# Side-chain preferences at a nanobody interface with an EthD domain

## The starting interface

The starting design was a nanobody (VHH) that used all three of its CDR loops to contact an EthD domain-containing protein from Actinomycetota. All structures were modelled, and all binding outcomes were predicted from them rather than measured. Residues are numbered sequentially along each chain, not by an antibody scheme.

Target sequence: MPQARLSVFYPAGADETFDHDYYRDVHIPLCEKLWKPADVRVDRGASGPHVAAVHITFSSREALDTALASEATAQITGDVKNYTTIVPVLQISDVVV

Starting nanobody: EVQVVESGGGLVQPGGSLRLSCAASGFTRSFSQYNIGWYRQAPGNQHERVAIITFYGYANYPDSVKGRFTISRDNAKNTGYLQMNSLKSEDTAVYYCAAWLLFSPGYDYWGQGTQVTVSS

Co-folded model of the target and the binder:
């Protein structure tokens, strides 16, 4: 079964804030603990439209669907206000390589 | 401003069918990024979740409507749908559409509701 990936992109915007340290040190560990993904890669934007991004890979599409539908997602969502005012852009992908 | 507007409610006989629509507009993000949900409230009862469909296509239903109701979406038309089959008198309620972005608490948008009445 192909792996599946949730990508979350945070676009730059006037008067928007993003706390990179909280994201890396608090929010992402919470996601890892509760969703137990196969892999997590966090980006700080260097050039382009986004100040930050994360790519969360699950072992299958079913594993991704189960994680996002779980009670853990409510707790993870509730933490977003602690690191950003930015409304993210979301992508679900099948991993091809 | 993001808005959602329900339509398609009405009076229908028991055993009949009805299709509700949830037209969305005013998005700063693509409609395809939003989860869509249908909720209902009858007089004297609590709000009840009837169906949700996530931005990635996962649908969920409570046992009370499972097998009779189907949620769907047409992202090209910025519209969600609730197909209601085998309607019963207990399905009589005001039906509300909601739209929300995952990971964006406080950005939930609700319609004003559409009445569905199942009666002989």
């Amino acid at each position: 079964m192909p792996q599946a990936r949730l990508s979350v992109f945070y676009p730059a915007g006037a008067d928007e804030t993003f706390d990179h340290d909280y994201y890396r040190d608090v929010h992402i560990p919470l996601c890892e603990k509760l969703w137990k993904p196969a892999d997590v890669r966090v980006d700080r934007g260097a050039s382009g439209p986004h100040v930050a991004a994360v790519h969360i890979t699950f072992s299958s599409r079913e594993a991704l669907d189960t994680a996002l539908a779980s009670e853990a997602t409510a707790q993870i969502t509730g933490d977003v206000k602690n690191y950003t005012t930015i409304v993210p852009v979301l992508q679900i992908s099948d991993v091809v390589v | 401003e993001v808005q959602v507007v329900e339509s398609g409610g009405g009076l229908v006989q028991p055993g009949g069918s009805l299709r509700l629509s949830c037209a969305a507009s005013g998005f700063t993000r693509s409609f395809s990024q939003y989860n869509i949900g249908w909720y209902r409230q009858a007089p004297g009862n609590q709000h009840e979740r009837v169906a949700i469909i996530t931005f990635y296509g996962y649908a969920n239903y409570p046992d009370s409507v499972k097998g009779r109701f189907t949620i769907s979406r047409d992202n090209a038309k910025n519209t969600g749908y609730l197909q209601m089959n085998s309607l019963k008198s207990e399905d009589t309620a005001v039906y509300y559409c909601a739209a929300w972005l995952l990971f964006s608490p406080g950005y939930d948008y609700w319609g004003q509701g559409t009445q569905v009445t199942v009666s002989s």

In CDR1, Arg29 and Gln33 hydrogen-bonded to the backbone of target Val87 and Leu90, respectively. In CDR2, Phe55 lay on target strand residues Leu90 and Ile92, while Tyr56 and Tyr58 met the helix carrying target Asp65, Leu68 and Ala69. CDR3 set Leu102 against target Leu68 and Leu90, Phe103 among target Leu6, Val8, Trp35 and Leu90, and Pro105 against target Thr77 and Val80.

## The hydrophobic surface and its flanking helix

The first mutant, N35F+F103L, was a far better predicted binder than the start. Binder Asn35 had made no stable contact, whereas Phe35 reached target Leu68. The smaller Leu103 kept target Val8 and Trp35 and exchanged Leu6 and Leu90 for Val80. The nanobody shifted, giving up both original CDR1 hydrogen bonds. Improved hydrophobic fit was a plausible cause, though neither edit was tested alone. Both were carried forward in the running best.

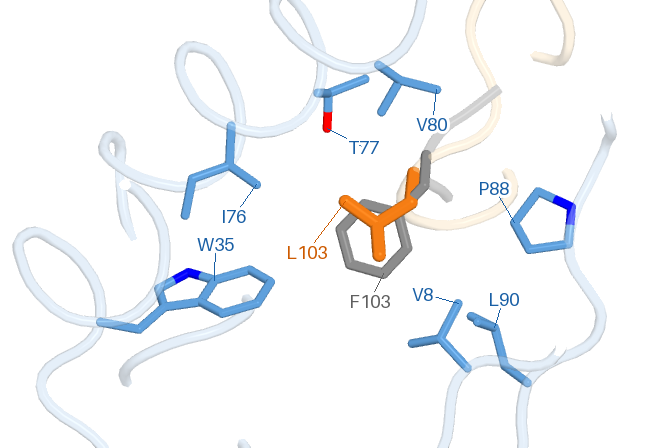
F103L is shown with the old side chain gray, the new one orange and target residues, including Val8, Trp35 and Val80, blue. Only one of the repeated predictions is pictured each time, with dashes for its possible hydrogen bonds; the text goes by what most predictions agree on, which may be fewer bonds.

F55V gave a far poorer predicted binder than the running best. Binder Phe55 had spanned target Leu68 and Ile92, with a backbone hydrogen bond to Asp65. Valine retained only Ile92, suggesting that it was too short to bridge helix and strand.

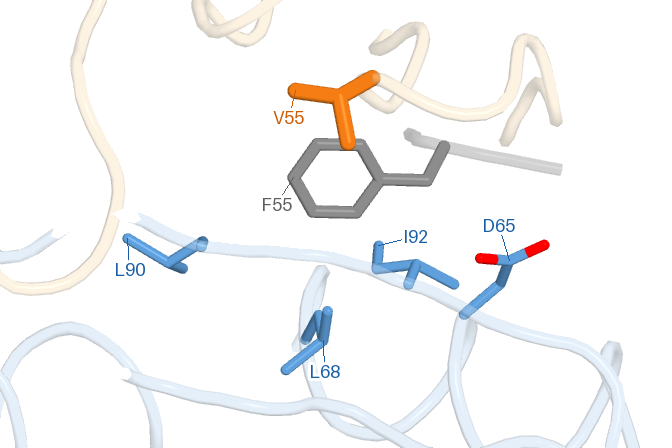
F55V is shown beside target Asp65, Leu68, Leu90 and Ile92.

With Y58L+P105N, the nanobody became a poorer predicted binder. Leu58 stayed on target Asp65 and added Thr66, but missed Arg61 and Glu62, which the tyrosine had covered. Polar Asn105 only grazed target Thr77, where proline had rested on both Thr77 and Val80. Either loss could have contributed.

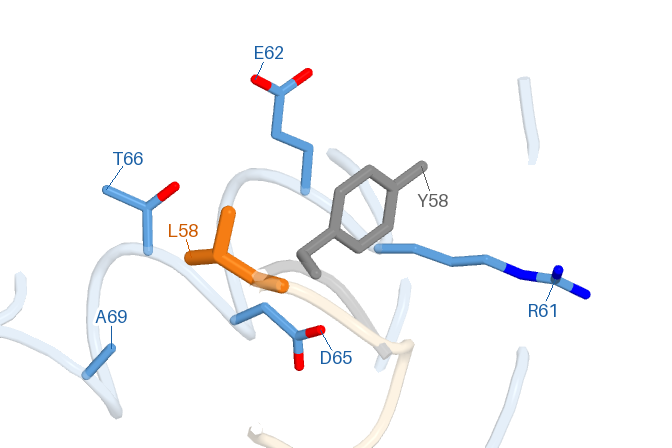
Y58L is shown with target Arg61, Glu62, Asp65 and Thr66.

The L103N mutant was a far poorer predicted binder and could not be placed reliably on the target. Binder Leu103 had sat among target Val8, Trp35 and Val80, a nonpolar setting that probably offered an amide little in exchange for its water.

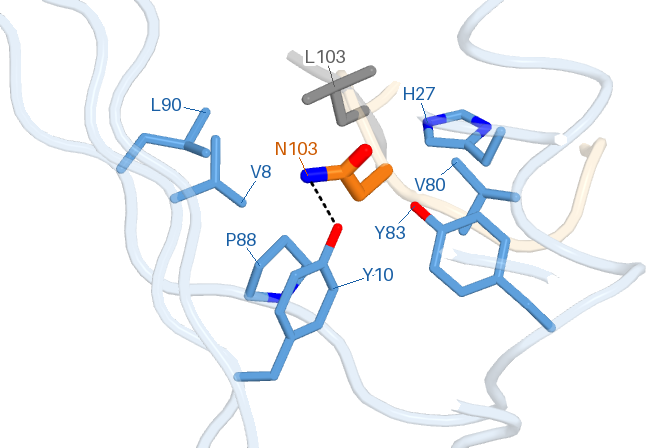
L103N is shown with target Val8, Val80 and Leu90.

Y58T+S104Y also produced a far poorer predicted binder. Thr58 hydrogen-bonded to target Asp65 but no longer covered Arg61 or Glu62. In CDR3, Tyr104 leaned on target Val87, which serine had only brushed, while binder Thr54 lost target Asp65 and Ala69. Reduced helix coverage and added CDR3 bulk were both possible causes.

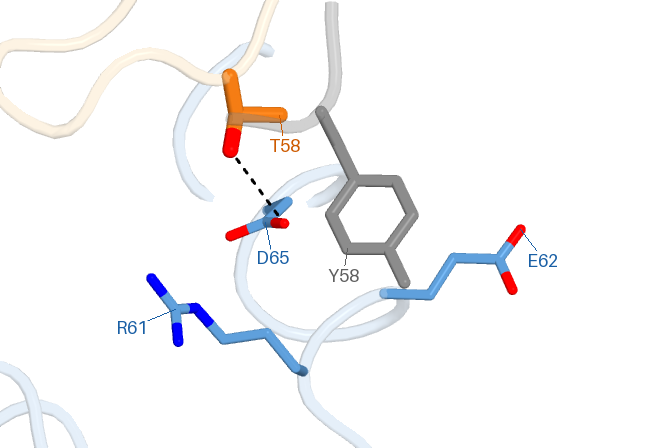
Y58T is shown beside target Arg61, Glu62 and Asp65.

Y58N+L103W was a far poorer predicted binder, with a pose too uncertain for contacts to be assigned. Tryptophan may have overfilled leucine's place by target Val8, Trp35 and Val80, but its effect was not separated from the CDR2 edit.

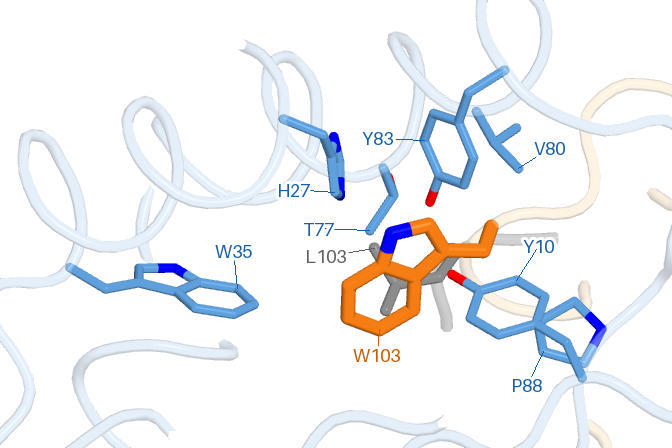
L103W is shown with target His27, Trp35 and Val80.

Even the conservative L103M yielded a poorer predicted binder. Methionine touched target Ile76 and Val80 but left Val8 and Trp35, implying that shape mattered here as well as hydrophobicity.

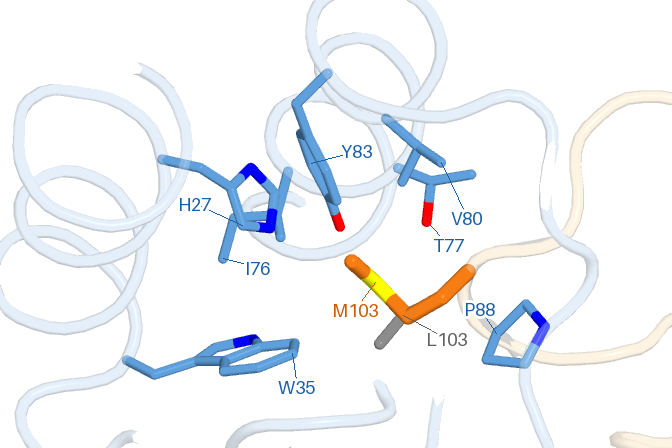
L103M is shown with target Trp35, Ile76 and Val80.

## CDR2 beside target Arg61 and Asp65

Y58D made the nanobody a poorer predicted binder. In place of tyrosine's broad packing, Asp58 formed a salt bridge with target Arg61 but lay close to the negatively charged target Asp65. Binder Thr54 also lost its hydrogen bond there. Repulsion and lost packing probably outweighed the new ion pair.

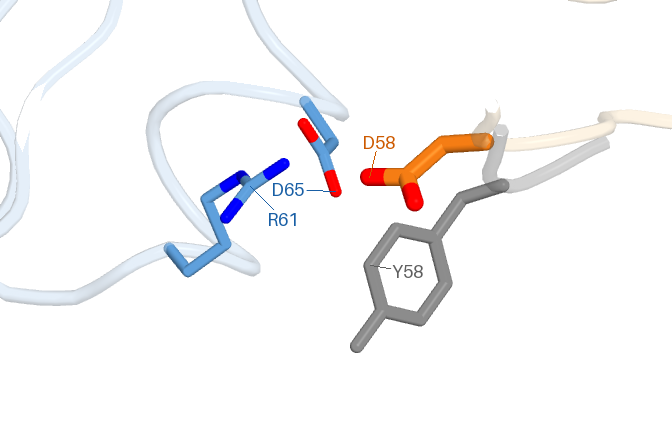
Y58D is shown with target Arg61 and Asp65, with the old binder overlaid on the new pose.

Nearby, Y56D likewise gave a poorer predicted binder. Binder Tyr56 had contacted target Ala4, Arg61, Leu64, Asp65 and Ile92, and hydrogen-bonded to Asp94 and the Ser93 backbone. Aspartate traded this network for a salt bridge to target Arg61, again bringing like charge near Asp65.

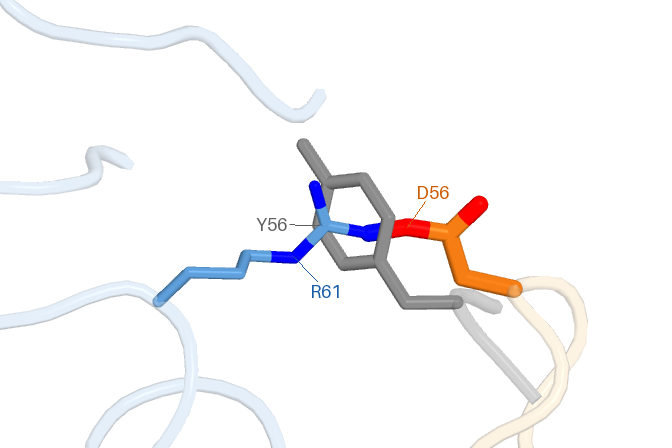
Y56D is shown with target Arg61, with the old binder overlaid on the new pose.

G57K+Y58N was about as good a predicted binder as the running best and was not kept. Lys57 lost glycine's backbone hydrogen bond to target Asp65, while Asn58 kept its own but relinquished target Arg61 and Glu62. The contacts did not explain why these losses were tolerated.

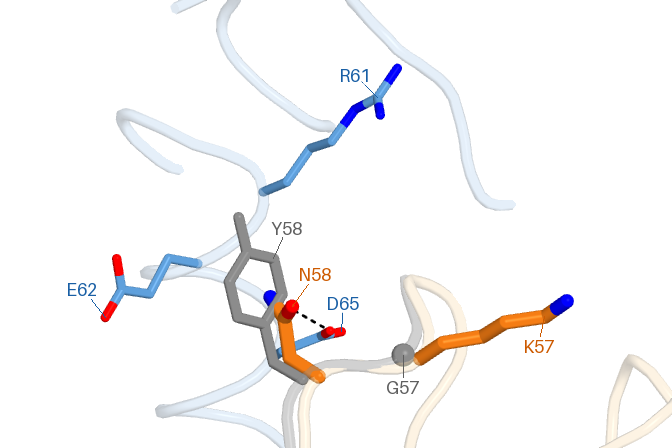
G57K+Y58N is shown beside target Arg61, Glu62 and Asp65.

## The CDR1 edge and the CDR3 contacts

Q33E produced a better predicted binder and joined the running best. Neither glutamine nor glutamate at this CDR1 position touched the target consistently, so the effect was presumably indirect. Binder framework residue Arg49 gained a salt bridge to target Glu71, Tyr56 a hydrogen bond to target Asp65, and Tyr58 contact with target Ala69. Binder Arg29 and Thr54 each lost a hydrogen bond.

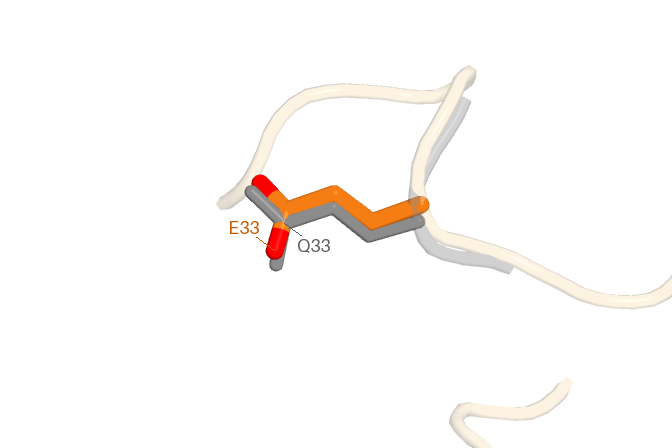
Q33E is shown with the old binder overlaid on the new pose and no target residue near enough to draw.

Against this new running best, R29Y+L103Y was a poorer predicted binder. Tyr29 lay on target Val87, as arginine had. Tyr103 kept leucine's contacts and added target Ile76 and a hydrogen bond to target His27. The richer contacts did not account for the result, although crowding or burial of a hydroxyl could have carried a cost.

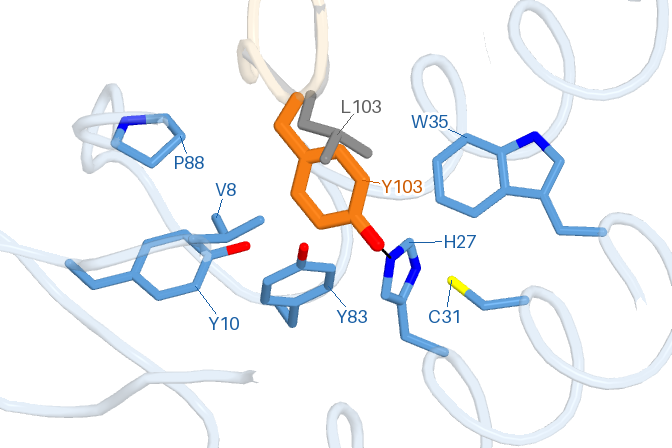
L103Y is shown with target Val8, His27 and Trp35.

I52V+L102W resulted in a far poorer predicted binder. Shortening Ile52 in CDR2 loosened its contact with target Ala69. Trp102 kept target Leu90 and reached Leu6, Trp35 and Thr73 but left Leu68. Binder Leu103 and Pro105 both lost contacts, suggesting that the indole displaced its neighbours.

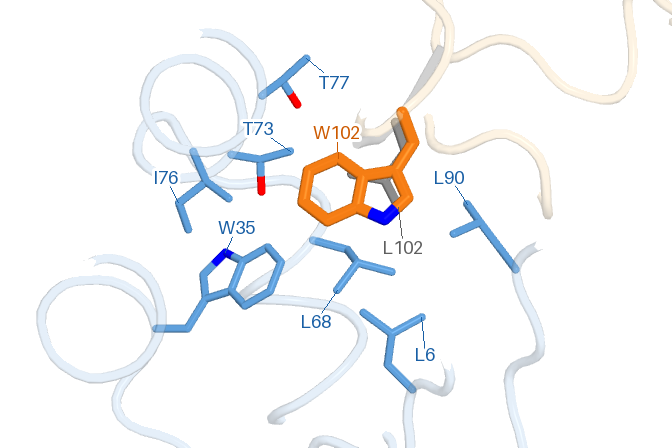
L102W is shown with target Leu6, Trp35, Leu68 and Leu90.

The F35R+P105A mutant was a far poorer predicted binder and had no dependable pose. Binder Phe35 had covered target Leu68, and Pro105 had touched target Val80, Lys81 and Thr85 through Val87. Placing charge against a leucine, relaxing the CDR3 backbone, or both may have been responsible.

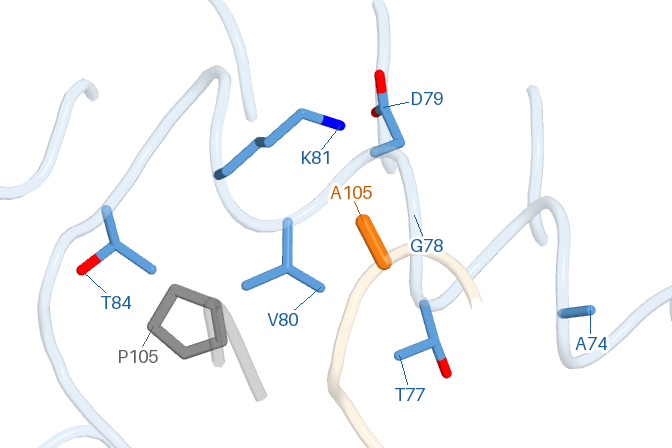
P105A is shown near target Thr77, Val80 and Lys81, with the mutant overlaid on the earlier design's pose.

## The CDR2 helix contacts and the CDR3 rim

Y56I+S104A was a far poorer predicted binder. Ile56 retained target Ile92 but lost tyrosine's packing against Asp65 and Leu68, along with its hydrogen bond to Asp65. Binder residue 104 only skimmed the target as either serine or alanine, making the lost tyrosine the likelier cause.

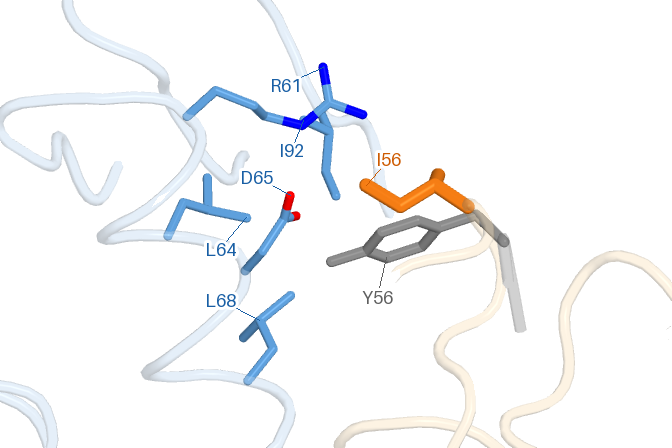
Y56I is shown with target Asp65, Leu68 and Ile92.

N60D+S104A gave a better predicted binder, and both edits entered the running best. In CDR2, Asp60 lost asparagine's hydrogen bond to the target Ala69 backbone, while Ala104 remained peripheral. Elsewhere, binder Phe55 gained target Leu90 and Ile92, and binder Leu102 took over from Leu103 against target Trp35. This repacking may have helped, since the edited residues' own contacts offered no explanation. The shared S104A also pointed to Y56I as the preceding mutant's liability.

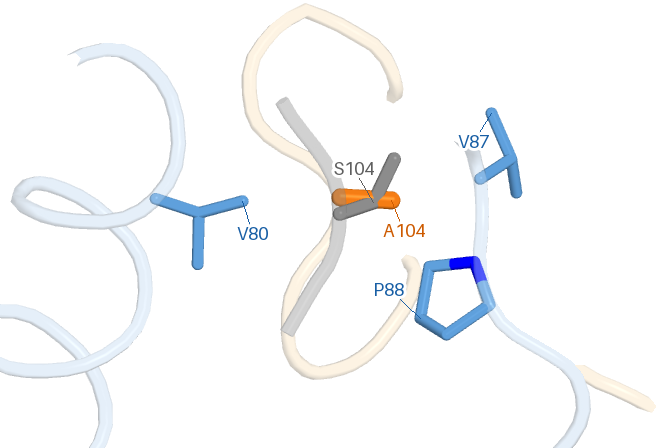
S104A is shown with target Val80, Val87 and Pro88.

Y58F left the nanobody an essentially equivalent predicted binder and was not adopted. Both rings lay against target Asp65 and Ala69, so the hydroxyl appeared dispensable.

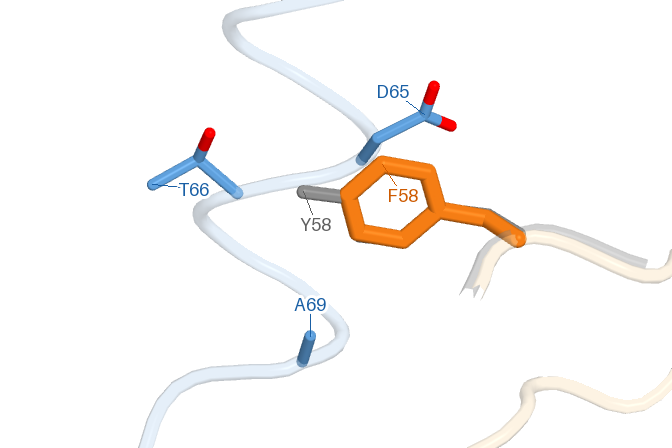
Y58F is shown with target Asp65, Thr66 and Ala69.

## The whole interface

The best design overall carried Q33E+N35F+N60D+F103L+S104A. It was a far better predicted binder than the start, with a confidently modelled interface.

Final nanobody: EVQVVESGGGLVQPGGSLRLSCAASGFTRSFSEYFIGWYRQAPGNQHERVAIITFYGYADYPDSVKGRFTISRDNAKNTGYLQMNSLKSEDTAVYYCAAWLLLAPGYDYWGQGTQVTVSS

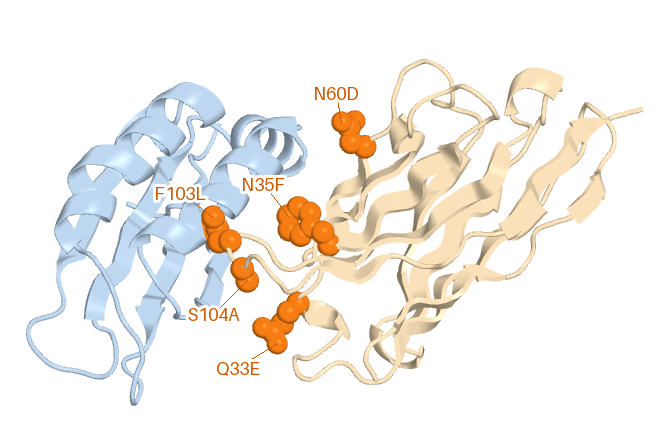
The final complex is shown with the target pale blue, the binder pale orange and side chains differing from the start as orange spheres.

The predictions favored closely fitted hydrophobic side chains. Binder Phe35 and Leu102 covered target Leu68, Phe55 lay on target Leu90 and Ile92, Leu103 met target Val8 and Val80, and Pro105 rested on target Val80 and Lys81. Along the target helix, they favored tyrosine at binder position 56, which both packed and hydrogen-bonded to target Asp65. Position 58 accepted tyrosine or phenylalanine, and asparagine when paired with G57K. Acidic residues suited the binder's periphery, at position 33 and, together with S104A, at position 60.

The predictions disfavored aspartate at binder positions 56 and 58 beside target Asp65, smaller side chains at 55 and 56, and asparagine or methionine in place of Leu103. Bulky aromatics at 102 to 104, arginine at 35 and replacement of Pro105 also appeared best avoided, although that evidence came only from paired edits.